# Reading a minibinder's interface with a durum wheat protein

The target is the Disease resistance N-terminal domain-containing protein from Triticum turgidum subsp. durum.

Target sequence: MAAVLASLLGSCASKLKDIIIDEAILILGVEKELTKLLRRVELIQCCINDAEKRRTKEQAVNNWLGQLRDVIYDVDEILDVARCKGSKLLADHPSPSSGKSVACKGLSVSSCFCNIVPRRDVAVRIRSLNKKIENIANDKDIFDFQQ

Starting binder sequence: MEEEVRRVRVMAYRAPNSVLNTLDEEGSEEAERELREFVREYKEYIESLSPELRSIARRIYEENKKIALKEYNDEEEFRRAMRLLRRIIEELFS

Here is the predicted structure of the unmutated complex.
């Protein structure tokens, strides 16, 4: 059980570090928002081990970790969508085969959502996730987690 | 050459996309300040480019600068100017 969320946070932080400098992300103009997101994920990493130890005895900590998990899943999804959208904008010639769902039979469900989600909605979603993670990060002060 | 063109294209799109995101999140004062920072950054970038790309990069710089220097009566006018800039960029690279 135990360390799954710490591992999830680590993967998310690593993915954020790699993607922020990706040209597909830079062309969308969202690197500042993703940098904010990374910073907040890193702050939460500082206390995640203490939170995991306390979750079995404190329902409020357990609920907090559940909220965190949900946000991290959403972050992972939007990063894939953002990379896909940016890659399409980088392409020199849009496909004339008119974006049928057949182009989405790849391995990633997020790539399929790329064709559906408008480019401007990517930025809105990232800002929404920043607000959610900020609230989660502020709540950690209430619990006085150990680093 | 293709890599340099791609970098110019990334730089060109980055500014209006970022400024429009900032406008939605922070408001027009912050968005206009950010545009001025991009104008300064882009001016410095032009000098590093091969001569072949300098004319297109200078055109993009001048369009950004024109928007940065104008006083806008409302947020929507500024938003429309940034959207128009994005279209100009699309035409320049088509």
């Amino acid at each position: 059980m135990a360390a799954v969320l710490a591992s999830l946070l680590g993967s998310c932080a690593s993915k954020l570090k790699d993607i922020i400098i990706d040209e597909a992300i830079l062309i969308l103009g969202v690197e500042k928002e993703l940098t904010k997101l990374l910073r907040r994920v890193e702050l939460i990493q500082c206390c995640i081990n203490d939170a995991e130890k306390r979750r079995t005895k404190e329902q409020a900590v357990n609920n907090w970790l559940g909220q965190l998990r949900d946000v991290i899943y959403d972050v992972d999804e939007i990063l894939d969508v953002a990379r896909c959208k940016g890659s399409k904008l980088l392409a020199d010639h849009p496909s004339p085969s008119s974006g049928k769902s057949v182009a989405c039979k790849g391995l990633s469900v997020s790539s399929c959502f790329c064709n559906i989600v408008p480019r401007r909605d990517v930025a809105v979603r990232i800002r929404s996730l920043n607000k959610k993670i900020e609230n989660i990060a502020n709540d950690k002060d209430i619990f006085d987690f150990q680093q | 050459m293709e890599e340099e063109v791609r970098r110019v294209r990334v730089m060109a799109y980055r500014a209006p996309n970022s400024v429009l995101n900032t406008l939605d999140e922070e408001g027009s004062e912050e968005a206009e300040r950010e545009l001025r920072e991009f104008v300064r950054e882009y001016k410095e970038y032009i000098e590093s480019l091969s001569p072949e790309l300098r004319s297109i990069a200078r055109r993009i710089y001048e369009e950004n600068k024109k928007i940065a220097l104008k006083e806008y009566n409302d947020e929507e006018e500024f938003r429309r100017a940034m959207r128009l800039l994005r279209r100009i960029i699309e035409e320049l690279f088509s």

Every structure here is computed, and every verdict on binding is predicted from a modeled interface rather than measured.

## The binder's first helix

Problem: With the starting design as the template, what does Arg7→Trp in the first helix do?

Solution: Predicted binding is greatly reduced. Arg7 only grazes target Glu23, so its contacts do not explain so large an effect. The variant cannot be placed reliably on the target, which leaves the role of the bulky tryptophan unknown.

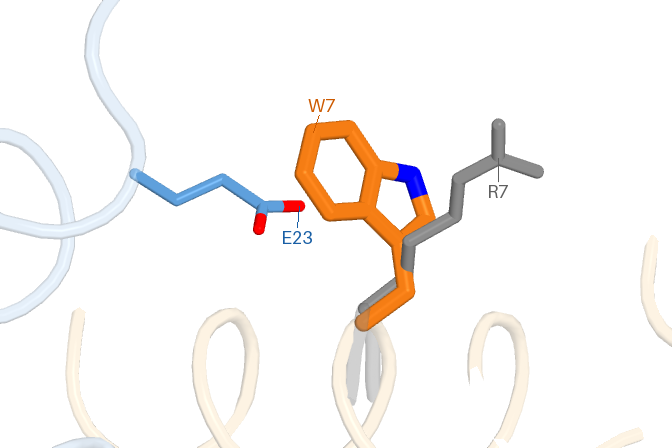
Arg7→Trp is overlaid on the template's pose near target Glu23, with the old side chain gray, the new one orange and target residues blue. Dashes in these pictures mark polar contacts in a single prediction; the text goes by what most predictions agree on, which may be fewer bonds.

Problem: How does Arg9→Gln, two residues along, compare with the template?

Solution: It ranks lower. Arg9 hydrogen-bonds to the backbone of target Leu89. Glutamine can also donate a hydrogen bond but may be too short to make this one, although the variant's position is too uncertain to tell.

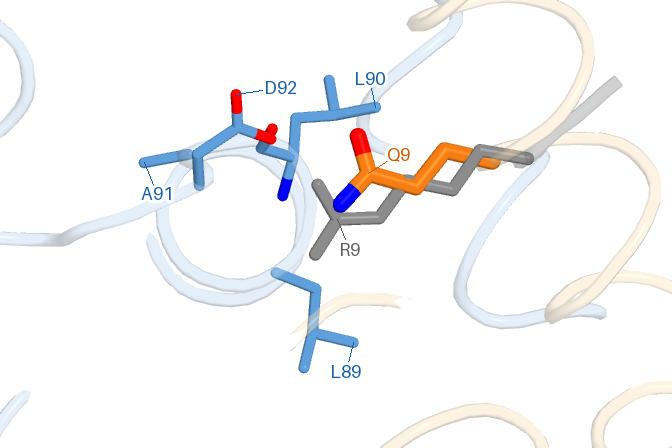
Arg9→Gln is shown with target Leu89, Leu90, Ala91 and Asp92.

Problem: What happens when Val10→Gln is paired with Glu34→Asp in the second helix?

Solution: Predicted binding is much weaker, with no dependable arrangement of the complex. In the template, Val10 rests against target Glu23, Leu26 and Ile27, while Glu34 forms a salt bridge with target Lys32. A polar amide may suit that largely greasy patch poorly, and aspartate may fall short of the lysine, but the effects cannot be separated.

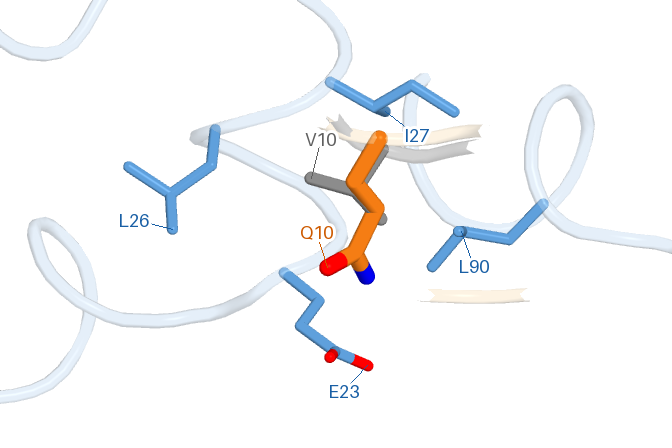
Val10→Gln is overlaid on the template's pose beside target Glu23, Leu26, Ile27 and Leu90.

Problem: Where does Tyr13→Glu, a turn beyond Val10, leave the design?

Solution: It is predicted to impair binding. Tyr13 lies against target Ile27 and Leu89. The new contacts are unresolved, but a charged carboxylate is probably a poor replacement for an aromatic ring beside these hydrophobic residues.

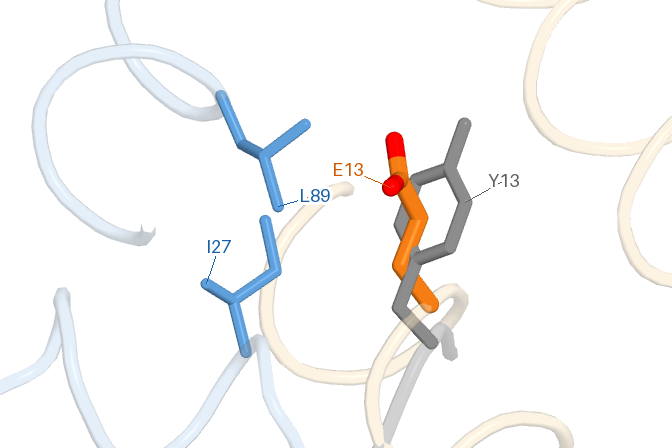
Tyr13→Glu appears with target Ile27 and Leu89.

Problem: What about Arg6→His, near the start of the helix?

Solution: Predicted binding is reduced. Arg6 makes a salt bridge with target Glu23 and leans on target Leu90. Histidine is shorter and mostly neutral, so it probably gives up the charge pairing, though no trustworthy model of the complex confirms this.

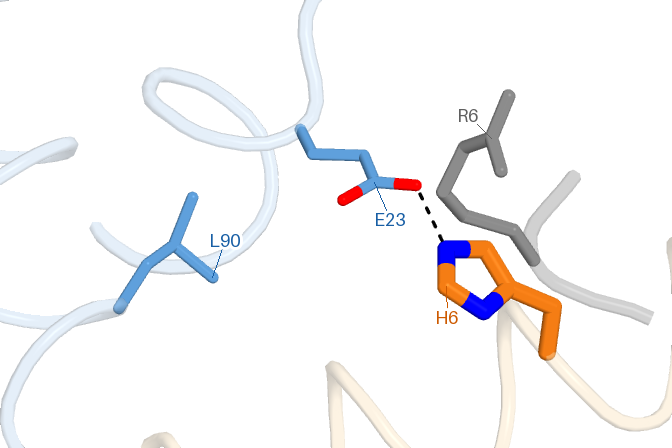
Arg6→His is drawn beside target Glu23 and Leu90.

## The first helix and the loop that follows

Problem: Suppose Arg6→Glu comes with Asp24→Asn in the loop. What follows?

Solution: This variant ranks far lower, and its placement is uncertain. Glu6 would put a negative charge near target Glu23, the former partner of Arg6. Asn24 removes the charge with which Asp24 pairs with target Arg127. Either could contribute.

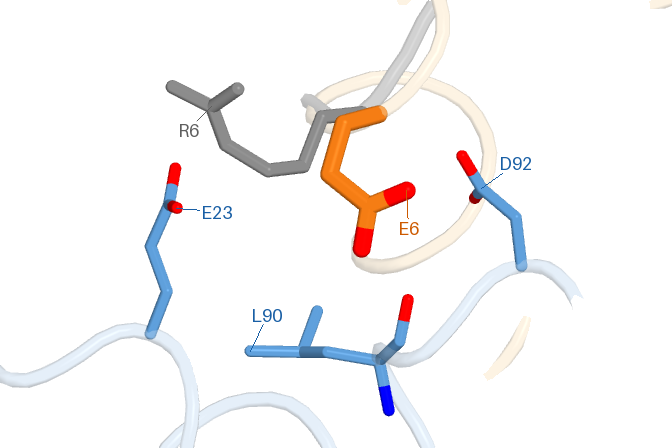
Arg6→Glu is superimposed on the template's pose with target Glu23, Leu90 and Asp92.

Problem: How does Asn17→Phe, late in the first helix, fare?

Solution: It is predicted to weaken binding sharply. Asn17 hydrogen-bonds to the backbone of target Ile27 and touches target Leu28. A phenyl ring cannot make that bond and may crowd the site, a plausible reason why the variant has no well-defined fit.

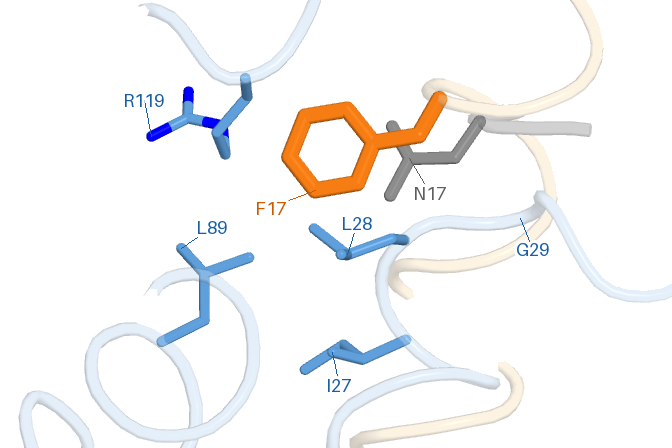
Asn17→Phe is shown among target Ile27, Leu28, Gly29, Leu89 and Arg119.

Problem: What does Asp24→Asn do by itself?

Solution: Predicted binding is weaker. Asparagine keeps the shape of aspartate without its charge, which suggests that the salt bridge to target Arg127 matters, though the new contacts cannot be read. The loss is smaller than with Arg6→Glu included, so that charge reversal probably does harm of its own.

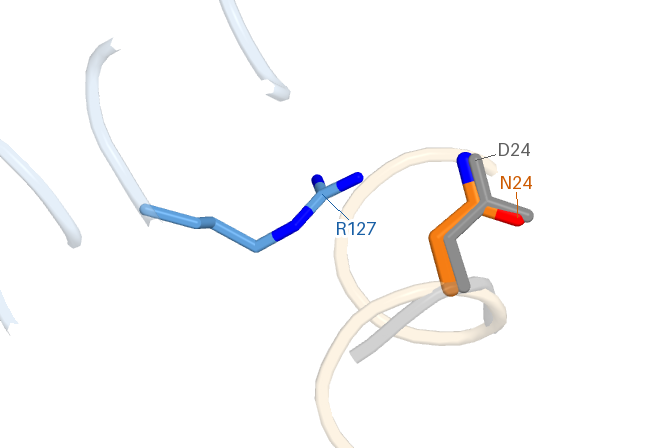
Asp24→Asn is laid over the template's pose next to target Arg127.

Problem: Back in the first helix, what is the effect of Val10→Arg?

Solution: Predicted binding is severely reduced, and no convincing complex emerges. A long, charged side chain replaces the compact valine that sits against target Glu23, Leu26 and Ile27. Arginine could in principle pair with the glutamate, but this result and the Gln10 variant are both consistent with a preference for something small and nonpolar.

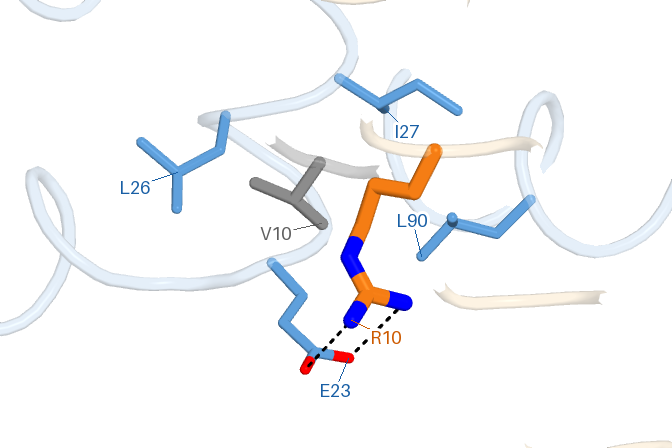
Val10→Arg appears with target Glu23, Leu26, Ile27 and Leu90.

Problem: What if Arg6→His is combined with Glu26→Gly in the loop?

Solution: The pair ranks lower than the template. It removes the side chains that form salt bridges with target Glu23 and Lys36, respectively, and leaves the binder's position in doubt. Arg6→His alone also ranks lower, so little can be concluded about Gly26.

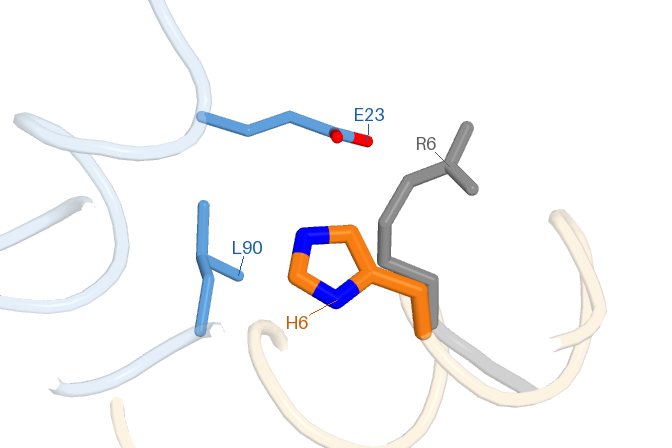
Arg6→His is overlaid on the template's pose near target Glu23 and Leu90.

## Around target His93 and along the binder's loop

Problem: How does the design respond to Arg9→Tyr in the first helix?

Solution: Predicted binding is improved, and this variant becomes the template. The hydrogen bond from Arg9 to the backbone of target Leu89 gives way to Tyr9 packing against target Ile27 and His93. A broad ring plausibly fills this space better than a flexible chain. Elsewhere, binder Arg14 gains contact with target Ile27, and binder Arg7 and Asp24 gain salt bridges to target Glu23 and Arg120, respectively.

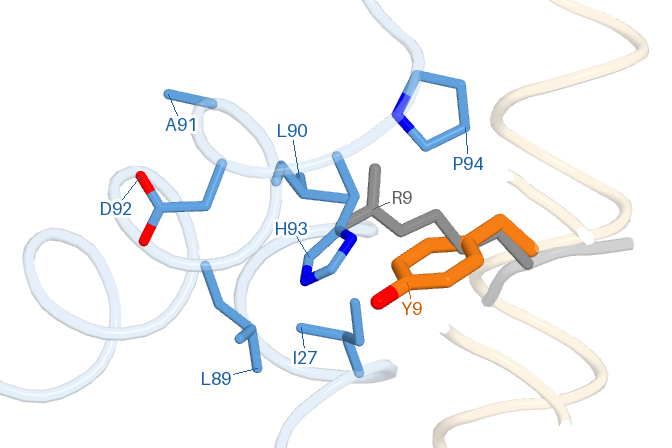
Arg9→Tyr is shown with target Ile27 and the stretch from Leu89 to Pro94.

Problem: What comes of Ser28→Leu in the loop?

Solution: Predicted binding is essentially unchanged, and the template keeps serine. Neither side chain makes lasting contact with the target, so the added hydrophobic surface apparently has nothing to cover.

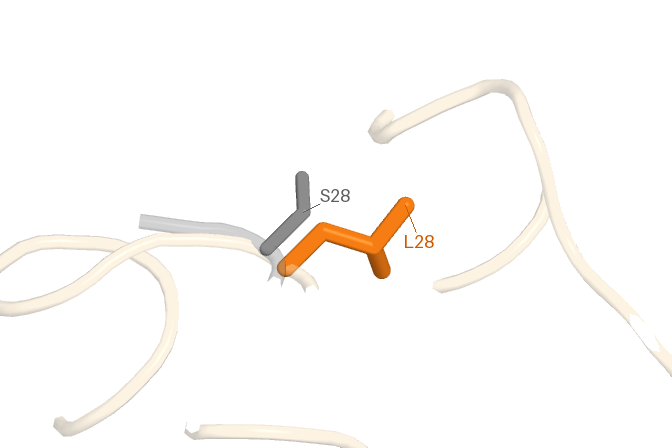
Ser28→Leu is shown with no target residue near enough to draw.

Problem: And Phe93→Leu, in the binder's fourth helix?

Solution: It is predicted to weaken binding, so phenylalanine stays. Binder Phe93 rests on target Pro94, whereas leucine only brushes target His93. Binder Tyr9 and Val10 also lose contact with target Ile27, and Arg7 loses its bridge to target Glu23. Aromatic rings pack well on proline, and this one may help seat the first helix.

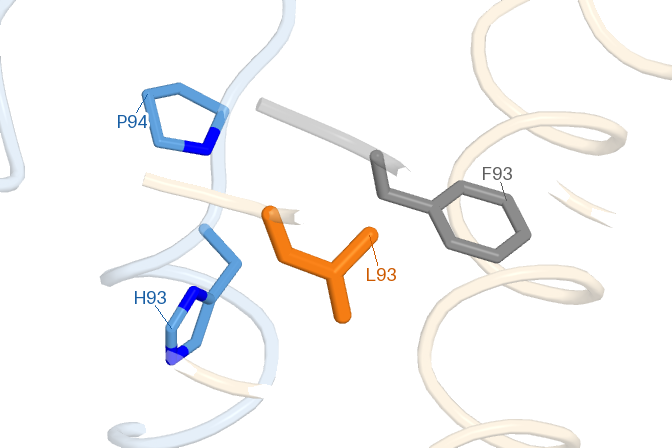
Binder Phe93→Leu is drawn beside target His93 and Pro94.

Problem: Returning to the loop, what does Glu25→Gly do?

Solution: Predicted binding is stronger, and Gly25 joins Tyr9 in the template. Glu25 lies against target Arg127 and forms a salt bridge with it, while glycine hardly reaches it. The binder shifts, however: its Arg14 gains a hydrogen bond to the backbone of target Leu26, and its Asn17 now touches and hydrogen-bonds to target Arg119. In exchange, binder Arg7 loses its bridge to target Glu23, Val10 its packing there, and Tyr13 its packing against target Leu89. A more flexible loop may allow a better overall fit.

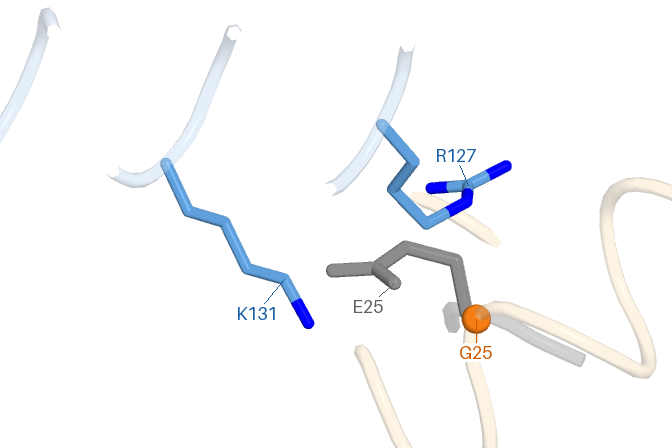
Glu25→Gly appears with target Arg127 and Lys131.

## The middle of the first helix

Problem: What results from Tyr13→Glu together with Tyr72→Asp, in the loop after the third helix?

Solution: The pair is predicted to impair binding greatly and is not kept. In the template, Tyr13 meets target Ile27 and Tyr72 lies against target Arg120. Each ring becomes a smaller acidic group, and the complex can no longer be modeled with confidence. Glu13 alone is unfavorable in the starting design and probably contributes here, but the share of Asp72 is unknown.

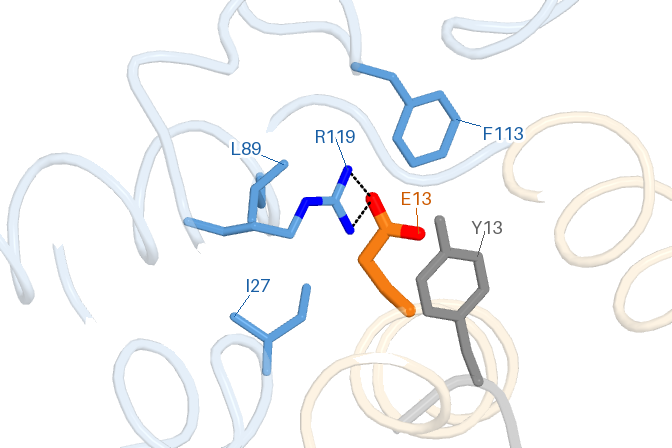
Tyr13→Glu is shown among target Ile27, Leu89, Phe113 and Arg119.

Problem: In the present template, how does Tyr9→Arg, which restores the starting residue, compare?

Solution: It ranks lower, so Tyr9 remains. Arginine keeps the tyrosine's contact with target His93 and adds a hydrogen bond to the backbone of target Leu90, so the local contacts do not explain the result. Farther away, binder Glu30 loses a salt bridge with target Lys36, which may cost something, although binder Glu34 also escapes the like charge of target Glu33.

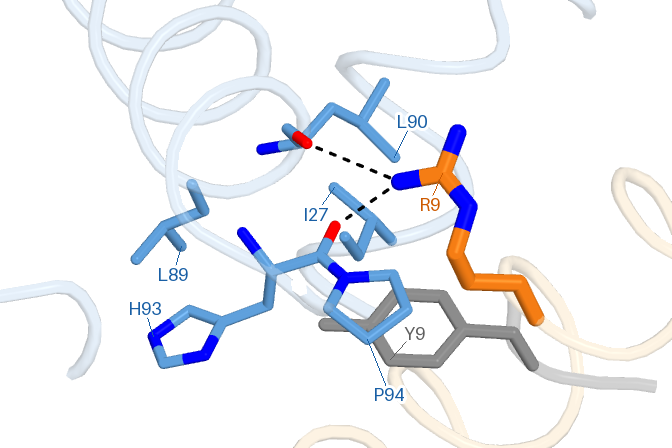
Tyr9→Arg is drawn with target Ile27, Leu89, Leu90, His93 and Pro94.

Problem: What happens with Tyr13→Met plus Tyr42→Phe in the second helix?

Solution: Together they are predicted to strengthen binding, and both enter the template. Met13 keeps the contact with target Ile27 and also reaches target Phe113, surroundings that suit a flexible, nonpolar chain. Binder position 42 has no persistent target contact before or after. Binder Glu2, Val5 and Arg6 gain packing against target Pro96, Pro94 and His93, respectively. Meanwhile, binder Arg14 loses its hydrogen bond to target Leu26, and target Arg119 loses its packing with binder Asn17 and its hydrogen bond with binder Asn21. Met13 is the more visible change, but Phe42 could act through the binder's fold, so neither can take sole credit.

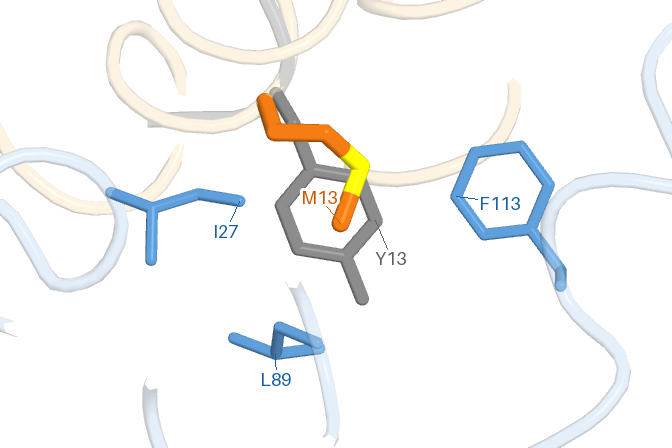
Tyr13→Met is shown with target Ile27, Leu89 and Phe113, the old binder laid onto the new pose.

## The whole interface

The best design carries Arg9→Tyr, Tyr13→Met, Glu25→Gly and Tyr42→Phe. It ranks far higher than the starting design, and its interface is modeled with confidence.

Final binder sequence: MEEEVRRVYVMAMRAPNSVLNTLDGEGSEEAERELREFVREFKEYIESLSPELRSIARRIYEENKKIALKEYNDEEEFRRAMRLLRRIIEELFS

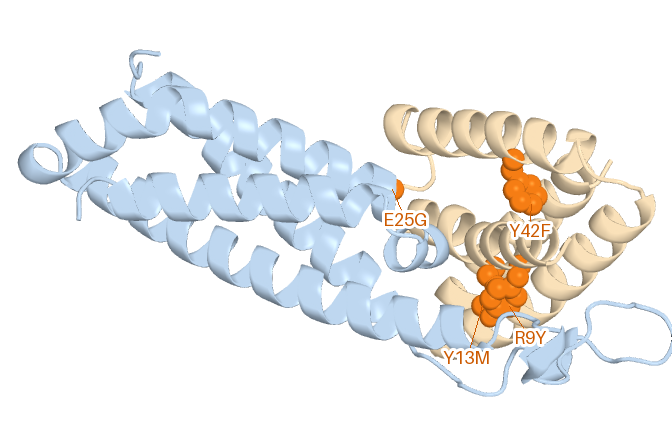
The final complex has the target in pale blue and the binder in pale orange, with side chains that differ from the start as orange spheres.

What does this target want from a binder? The predictions favor a helix that brings aromatic and nonpolar side chains to target Ile27 and its surroundings. At binder position 9 they prefer tyrosine, which in the final model touches target Ile27, Asp92, His93, Pro94 and Cys112 and hydrogen-bonds to the backbones of target Leu89 and Cys112. At position 13 they favor a hydrophobic residue, with methionine tested only alongside Phe42.

Polar contacts surround this center. The predictions favor keeping Arg6 opposite target Glu23, Asp24 opposite target Arg127, and the small amide of Asn17 at the backbone of target Ile27. They also favor glycine at loop position 25, even at the cost of a salt bridge. The binder's third helix extends the modeled interface, with Ile60 on target Val109, Ile67 on target Phe113 and Ile116, and Glu71 paired with target Arg119, though no variant tests these positions.

The predictions argue against acidic residues at binder positions 6 and 13, histidine at 6, glutamine at 9, a neutral amide at 24, and bulky aromatics at 7 and 17. They also disfavor replacing Val10 with a longer polar or charged side chain, or Phe93 with leucine, even though neither residue is among the steady contacts of the final model.